# Substitutions in a minibinder for a phage head closure protein

The target is the phage head closure protein from Peptostreptococcus.

Target sequence: MKPNKKTSEELNSGLLEYGVKKTVRDEKKAVIGNRFVRLGFLKYKIKYFKHEDFTNYFGLETRVDLKIKVYKVKDLKMTQLIRIDNAYFDIVKMDDDLTGRFTYLYLQKRGGLDD

Starting binder: SVDALLIRNFLYIFKEMKKMFKKMMPKLSKKQQKEIKKLLKELKKELEKALKAGAKPEDHQKALRKYYKKIMKVAQ

Predicted structure:
């Protein structure tokens, strides 16, 4: 069985990491910072905005910097962070596609882990 | 870098925004069409200046939001 062209090229914009922020403490339990704990990797495709995306994210105050498509995975949750090229993003919205095999992520860039 | 990715993404979003407004144009008056074309040219220049000046992705996003809102007001 040979993969077709659509399958092999569909998520070709890059590789992201998803994970959680963990507090780093010294031996006296004082907070000294935060670190990113990776849960997994996902290939992603940058997606264009549809008309309703423009209304929601350019007509209203909710900022979205990037819309991407990934394979659906069960351990990906809205409370987690996305890392691309050492930059961190919050997940503003997650929508499954009609097939249930993919998820659209709407991302907002963070200043870092310590904000 | 992620900044380059985001800036490229916003320039792509500008291309998609132009397509969306081009489809709306035939339903608008000639006065509205002329004003929207003017605003799109102004946005293009603002994005080109920001790119040349090495501005942050946030500046590109702000320009897109500003002109989207202006154009939607004209289209009403």
């Amino acid at each position: 069985m040979k993969p077709n062209k659509k399958t092999s090229e569909e998520l070709n914009s890059g590789l992201l990491e998803y994970g959680v922020k963990k507090t780093v403490r010294d031996e006296k339990k004082a907070v000294i910072g935060n670190r990113f704990v990776r849960l997994g990797f996902l290939k992603y495709k940058i997606k264009y905005f549809k008309h309703e995306d423009f209304t929601n994210y350019f007509g209203l105050e909710t900022r979205v910097d990037l819309k991407i498509k990934v394979y659906k995975v069960k351990d990906l949750k809205m409370t987690q962070l996305i890392r691309i090229d050492n930059a961190y993003f919050d997940i503003v919205k997650m929508d499954d596609d009609l097939t249930g095999r993919f998820t659209y992520l709407y991302l907002q860039k963070r200043g870092g882990l310590d904000d | 870098s992620v900044d380059a990715l985001l800036i490229r993404n916003f320039l792509y979003i500008f291309k998609e925004m132009k397509k969306m407004f081009k489809k709306m144009m035939p339903k608008l008056s000639k006065k509205q069409q002329k004003e929207i074309k003017k605003l799109l040219k102004e946005l293009k220049k603002e994005l080109e200046k920001a790119l040349k000046a090495g501005a942050k992705p946030e500046d590109h996003q702000k320009a897109l939001r500003k002109y989207y809102k202006k154009i939607m007001k004209v289209a009403q």

None of these binders has been made or tested, so every structure and binding effect described here is a prediction.

## Step 1

Problem: What does Q61F, in helix 3 of the starting binder, do?

Solution: Predicted binding is about the same. Gln61 touches the target's Arg63, and phenylalanine also reaches Phe58, but the added aromatic contact brings no evident gain. The starting binder remains the template, the best design so far.

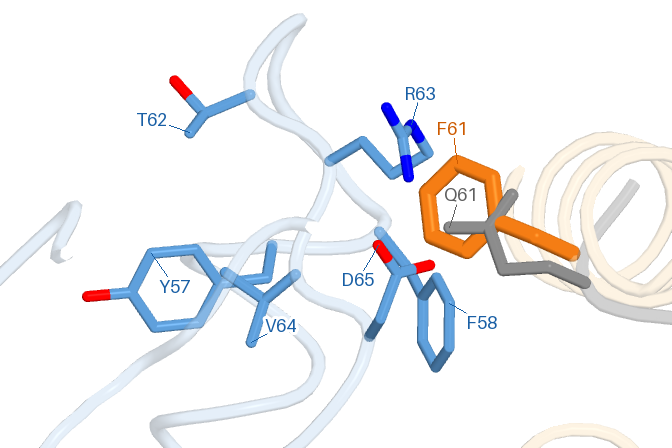
Q61F, with the old side chain gray, the new one orange, and target residues including Phe58 and Arg63 blue. Here and below, any dashes link polar atoms that lie close in one sampled model; the discussion ignores those that don't recur across predictions.

## Step 2

Problem: How does I13N in helix 1 fare together with Q61Y?

Solution: The modelled interaction gets stronger. Ile13 lay against the target's Phe49, Phe54 and Phe58; Asn13 keeps only Phe49, but its amide hydrogen-bonds to that residue's backbone. At binder position 61, tyrosine trades the target's Arg63 for Phe58 and Asp65. Either substitution could be responsible, and both enter the template.

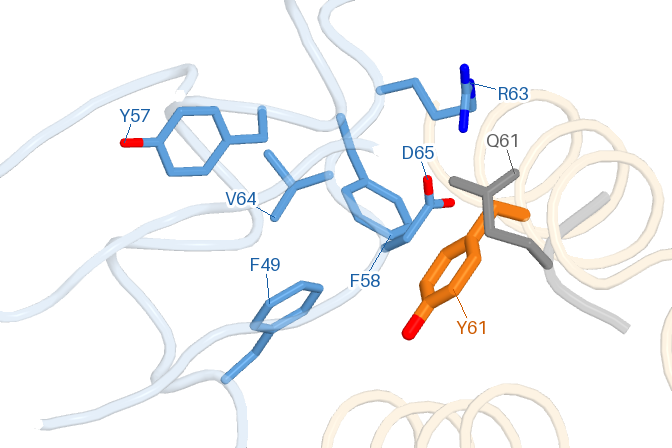
Q61Y beside the target's Phe58, Arg63 and Asp65.

## Step 3

Problem: What follows from E16L and M20V, both in helix 1?

Solution: This variant is predicted to bind worse. Leu16 keeps the target's Phe54 and adds Tyr48, while Val20 meets His51 and Phe54 as methionine did. However, the binder's Asn13 loses its packing and hydrogen bond with the target's Phe49, which may explain the decline. Neither substitution is kept.

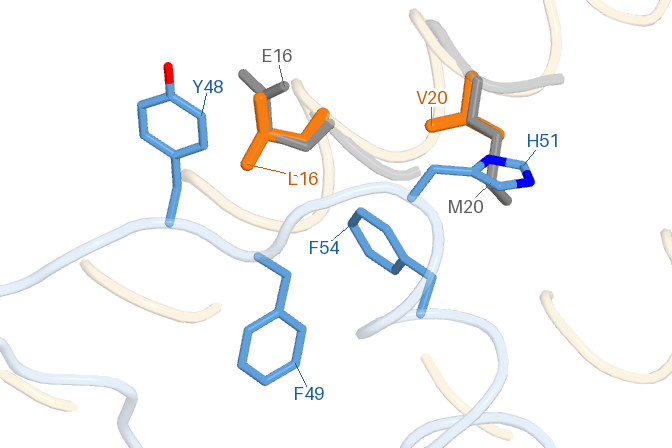
E16L and M20V near the target's Tyr48, His51 and Phe54.

## Step 4

Problem: Y61F removes a hydroxyl from helix 3. Does it matter?

Solution: The modelled interaction holds about steady. Both rings rest on the target's Phe58, with a neighbouring contact moving from Asp65 to Arg63. Tyr61 makes no hydrogen bond to the target here, so its hydroxyl probably contributes little. The template keeps tyrosine.

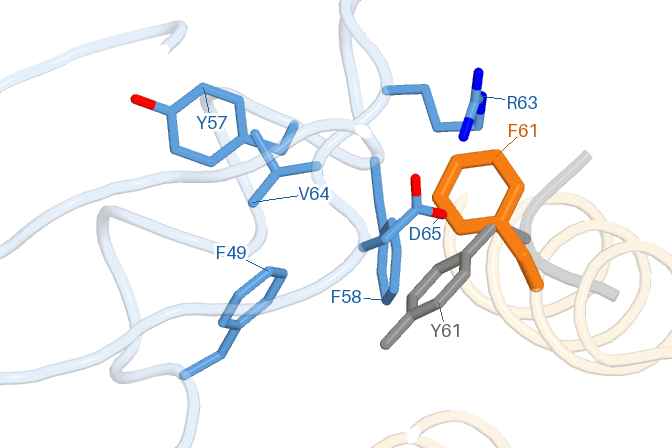
Y61F with the target's Phe58, Arg63 and Asp65.

## Step 5

Problem: What if E16L is paired with Y68T in helix 3?

Solution: The pair is predicted to weaken binding and is dropped. Leu16 again adds the target's Tyr48. Tyr68 spanned Phe54 and Phe58 on the target, whereas the short threonine reaches only Phe58. The binder's Lys69 also loses a salt bridge to the target's Glu61. Reduced aromatic packing is a plausible cause, though it is not isolated.

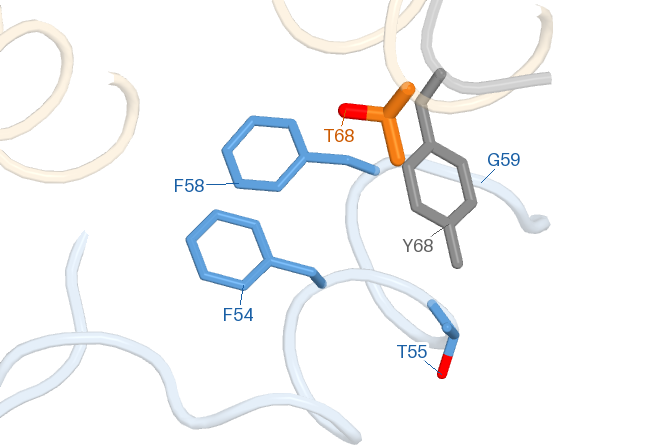
Y68T facing the target's Phe54 and Phe58.

## Step 6

Problem: How do N13E and E16A in helix 1 compare with the template?

Solution: Predicted binding hardly changes, and the template stands. Glu13 still touches the target's Phe49 but lacks asparagine's backbone hydrogen bond, and Ala16, though small, still reaches Phe54. New packing elsewhere, such as the binder's Met17 against the target's Phe58, may offset the missing bond.

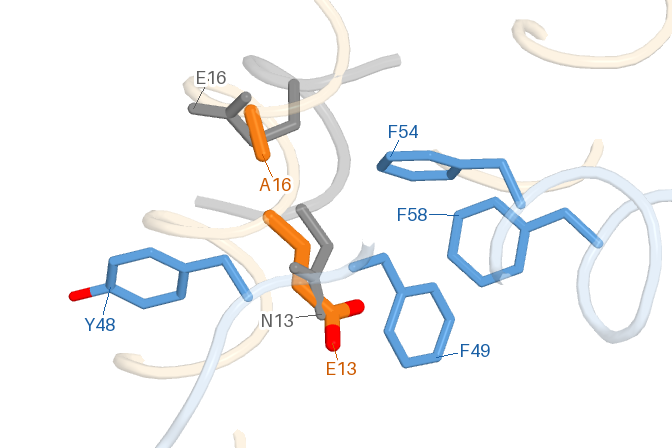
N13E and E16A beside the target's Phe49 and Phe54.

## Step 7

Problem: Y12E replaces a ring in helix 1 with an acid. What happens?

Solution: The design is predicted to bind better, so Glu12 joins the template. Old and new side chains both lie against the target's Tyr48, and the contacts do not explain the gain.

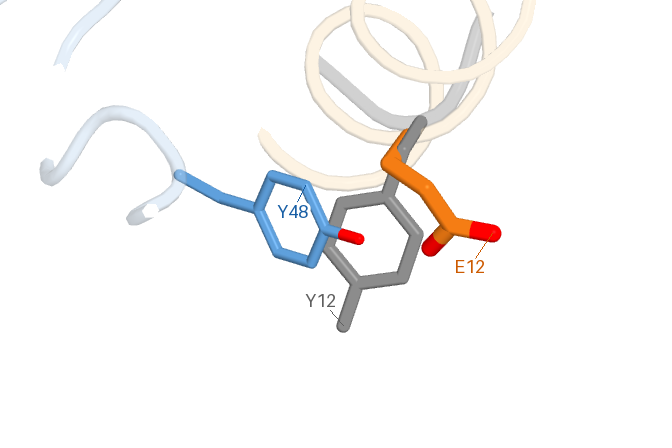
Y12E next to the target's Tyr48.

## Step 8

Problem: What is the effect of E16I alone, in helix 1?

Solution: It is predicted to strengthen binding and is carried forward. Glu16 touched only the target's Phe54, while isoleucine bridges Phe54 and Tyr48. A branched hydrocarbon plausibly suits these aromatic rings, although contacts also shift elsewhere, with the binder's Leu6 and Phe10 settling against the target's Asp65.

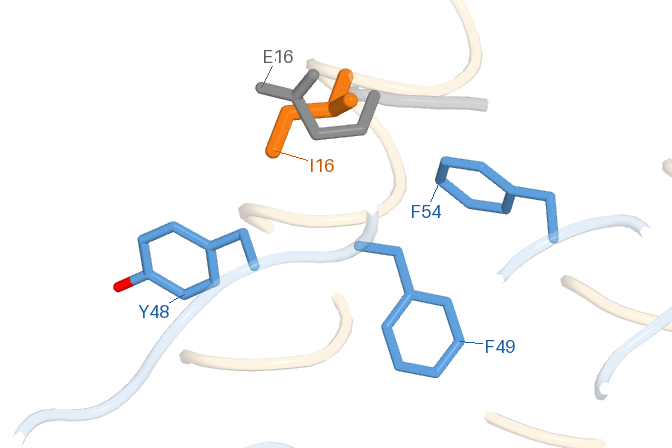
E16I with the target's Tyr48, Phe49 and Phe54.

## Step 9

Problem: What comes of combining E12V in helix 1 with Y61T in helix 3?

Solution: The modelled interaction gets weaker. Val12 retains the contact with the target's Tyr48. In this template, Tyr61 packs against the target's Phe58 and Arg63 and hydrogen-bonds to the Tyr57 backbone. Threonine keeps only Arg63 and bonds to Asp65 instead. Losing the ring may be costly, but Val12 could share the blame. Both are set aside.

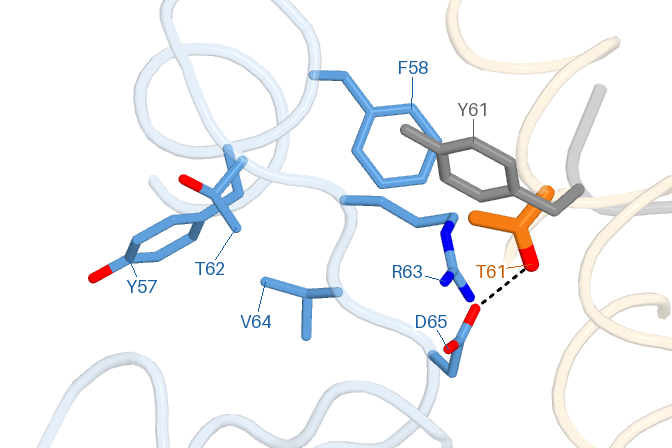
Y61T among the target's Tyr57, Phe58, Arg63 and Asp65.

## Step 10

Problem: M20Y adds a ring to helix 1, and Y68I takes one from helix 3. What is the net effect?

Solution: The variant is predicted to bind worse, leaving the template unchanged. Tyr20 keeps the target's His51 but loses Phe54. Tyr68 had covered the target's Phe54, Phe58 and Gly59 and hydrogen-bonded to Thr55; isoleucine touches only Leu60. Both positions thus let go of the target's Phe54, a likely source of the loss.

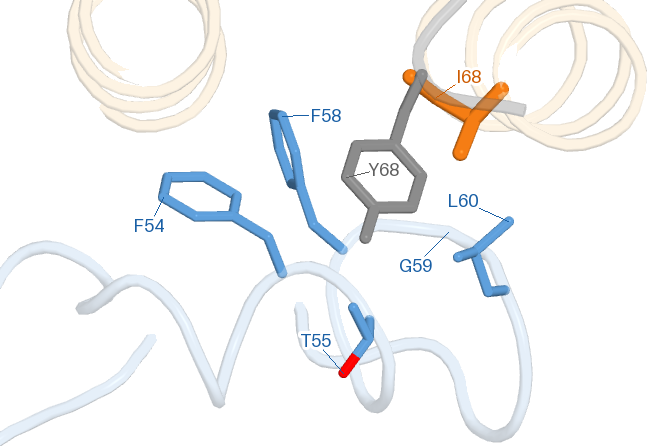
Y68I near the target's Phe54, Thr55, Phe58 and Leu60.

## Step 11

Problem: F10Q and I16E make helix 1 more polar. How does the design respond?

Solution: The modelled interaction gets stronger, and both substitutions pass into the template. Phe10 leaned on the target's Asp65, whereas glutamine hydrogen-bonds to its backbone. Glu16 keeps the target's Phe54 and gives up Tyr48. Meanwhile, the binder's Tyr61 moves its hydrogen bond from the target's Tyr57 backbone to that of Val64. Since step 8 favored isoleucine at position 16, Gln10 seems the likelier contributor, but it is not tested alone.

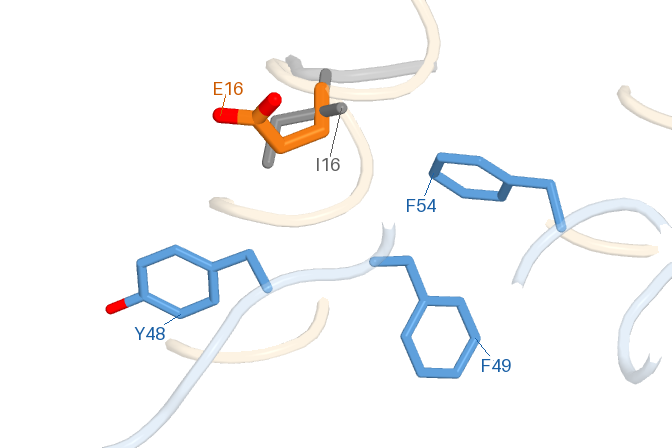
I16E beside the target's Tyr48 and Phe54.

## Step 12

Problem: What do V2Q and E12V, both in helix 1, do together?

Solution: They are predicted to weaken binding greatly, and neither is kept. Val2 sat against Ala87 and Phe89 on a target strand, and the polar glutamine loses Phe89. The binder's Leu5 also leaves the target's Leu66. Val12 still touches the target's Tyr48. Poorer hydrophobic packing may be responsible, but E12V also accompanied the decline in step 9.

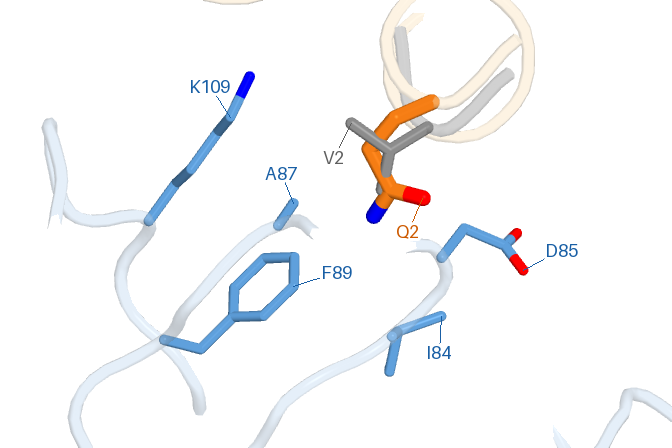
V2Q near the target's Ala87 and Phe89.

## Step 13

Problem: How does the template take N9Q in helix 1 with K69V in helix 3?

Solution: The result is predicted to bind worse and is discarded. Asn9 hydrogen-bonded to the target's Asp65 backbone; the longer glutamine bonds to the backbones of Lys47 and Lys67 instead, and trades Tyr48 for Ile46. The binder's Gln10 loses its bond to Asp65 too. Binder position 69 only grazes the target's Phe58 either way, so the rearranged hydrogen bonds are the more visible suspect, though not a proven cause.

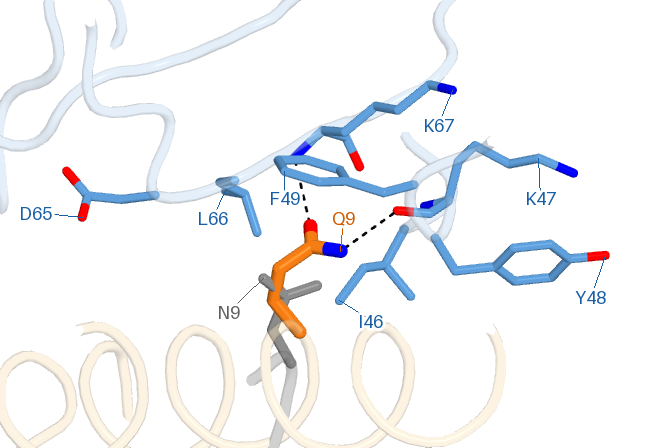
N9Q among the target's Ile46, Lys47, Asp65 and Lys67.

## Step 14

Problem: What does Y68F in helix 3 change?

Solution: Predicted binding stays level. Phenylalanine covers the target's Phe54 and Phe58 as tyrosine did, and also touches Thr55. This suggests that the ring matters more than the hydroxyl here. The template retains Tyr68.

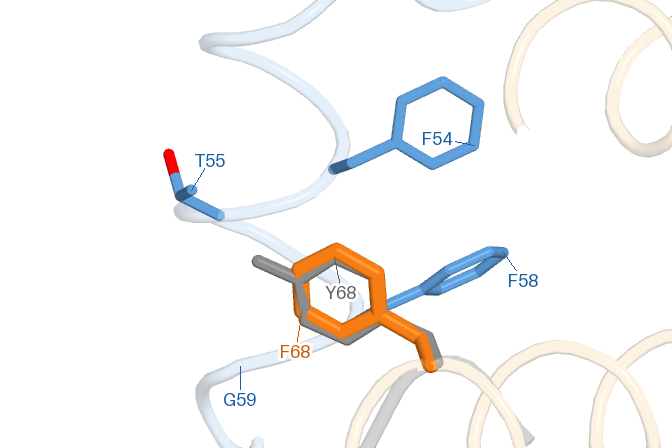
Y68F facing the target's Phe54, Thr55 and Phe58.

## Step 15

Problem: What if N9Y in helix 1 accompanies Y68F?

Solution: The modelled interaction is about as strong as before, and the template stays. Phe68 holds the target's Phe54 and Phe58. Like glutamine in step 13, Tyr9 bonds to the target's Lys47 and Lys67 backbones, while binder positions 9 and 10 lose their bonds to Asp65. Its ring, however, spreads across the target from Ile46 to Phe49 and onto Asp65 and Leu66, which may compensate.

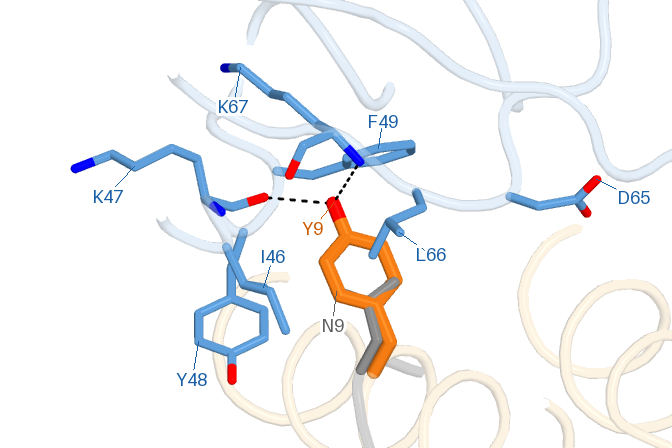
N9Y with the target's Ile46, Lys47, Tyr48, Phe49, Asp65, Leu66 and Lys67.

## Step 16

Problem: What does Y61F in helix 3 do to the current template?

Solution: The design is predicted to bind far worse, so tyrosine stays. Phenylalanine keeps the target's Phe58 and Arg63 but loses both the packing and the backbone hydrogen bond with Val64. The binder's Arg65 also loses its bond to the target's Phe58 backbone. The same substitution was neutral in step 4, which suggests that the hydroxyl matters once it has a partner.

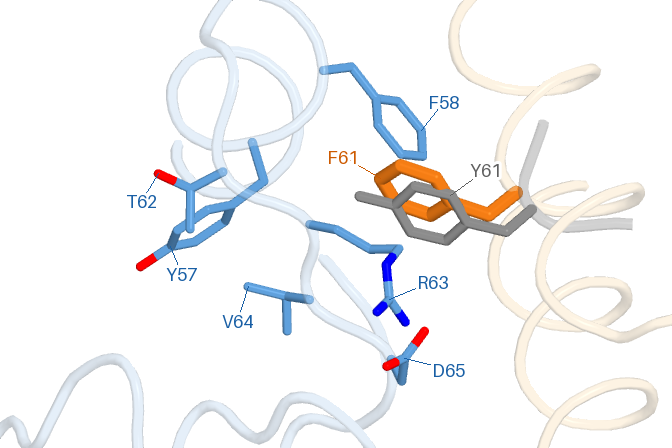
Y61F beside the target's Phe58, Arg63 and Val64.

## The best design and what the target favors

The template from step 11 is the best overall. It carries F10Q, Y12E, I13N and Q61Y and is predicted to bind far better than the start, with a confidently modelled interface.

Final binder: SVDALLIRNQLENFKEMKKMFKKMMPKLSKKQQKEIKKLLKELKKELEKALKAGAKPEDHYKALRKYYKKIMKVAQ

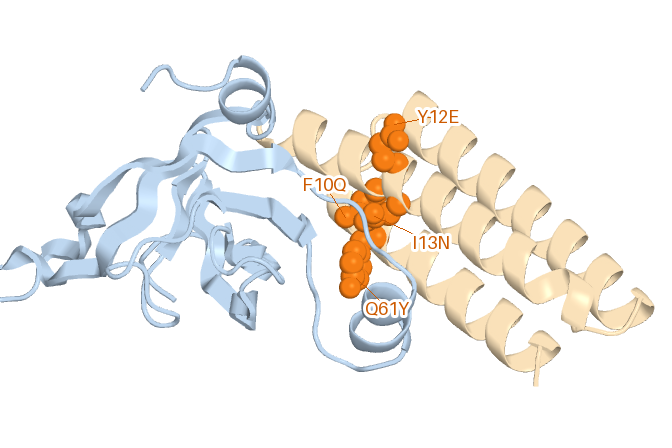
The final complex, with the target pale blue, the binder pale orange, and side chains that differ from the start as orange spheres.

On binder helix 1, the predictions favor hydrophobic Val2, Leu5 and Leu6 against the target's strands, around Ile46, Leu66 and Phe89. Further along, they favor amides that reach the target's backbone: Asn9 and Gln10 at Asp65, and Asn13 at Phe49. Variants with Tyr9 or Glu13 hold level, so these bonds appear replaceable. Glutamate is preferred to tyrosine at binder position 12, while position 16 accepts several side chains, with isoleucine helping when tried alone.

The target's Phe54 and Phe58 are best covered by large nonpolar groups: the binder's Met17, Met20 and Leu64, plus an aromatic ring at 68. At binder position 61, the predictions favor tyrosine, which can both pack against the target's Phe58 and bond to its Val64 backbone.

The clearest thing to avoid is removing that hydroxyl once it is engaged. The predictions also disfavor variants with Gln2, Gln9, Val12, Leu16 or Thr61, with valine or tyrosine at 20, or without a ring at 68, although each of these appears only alongside another substitution.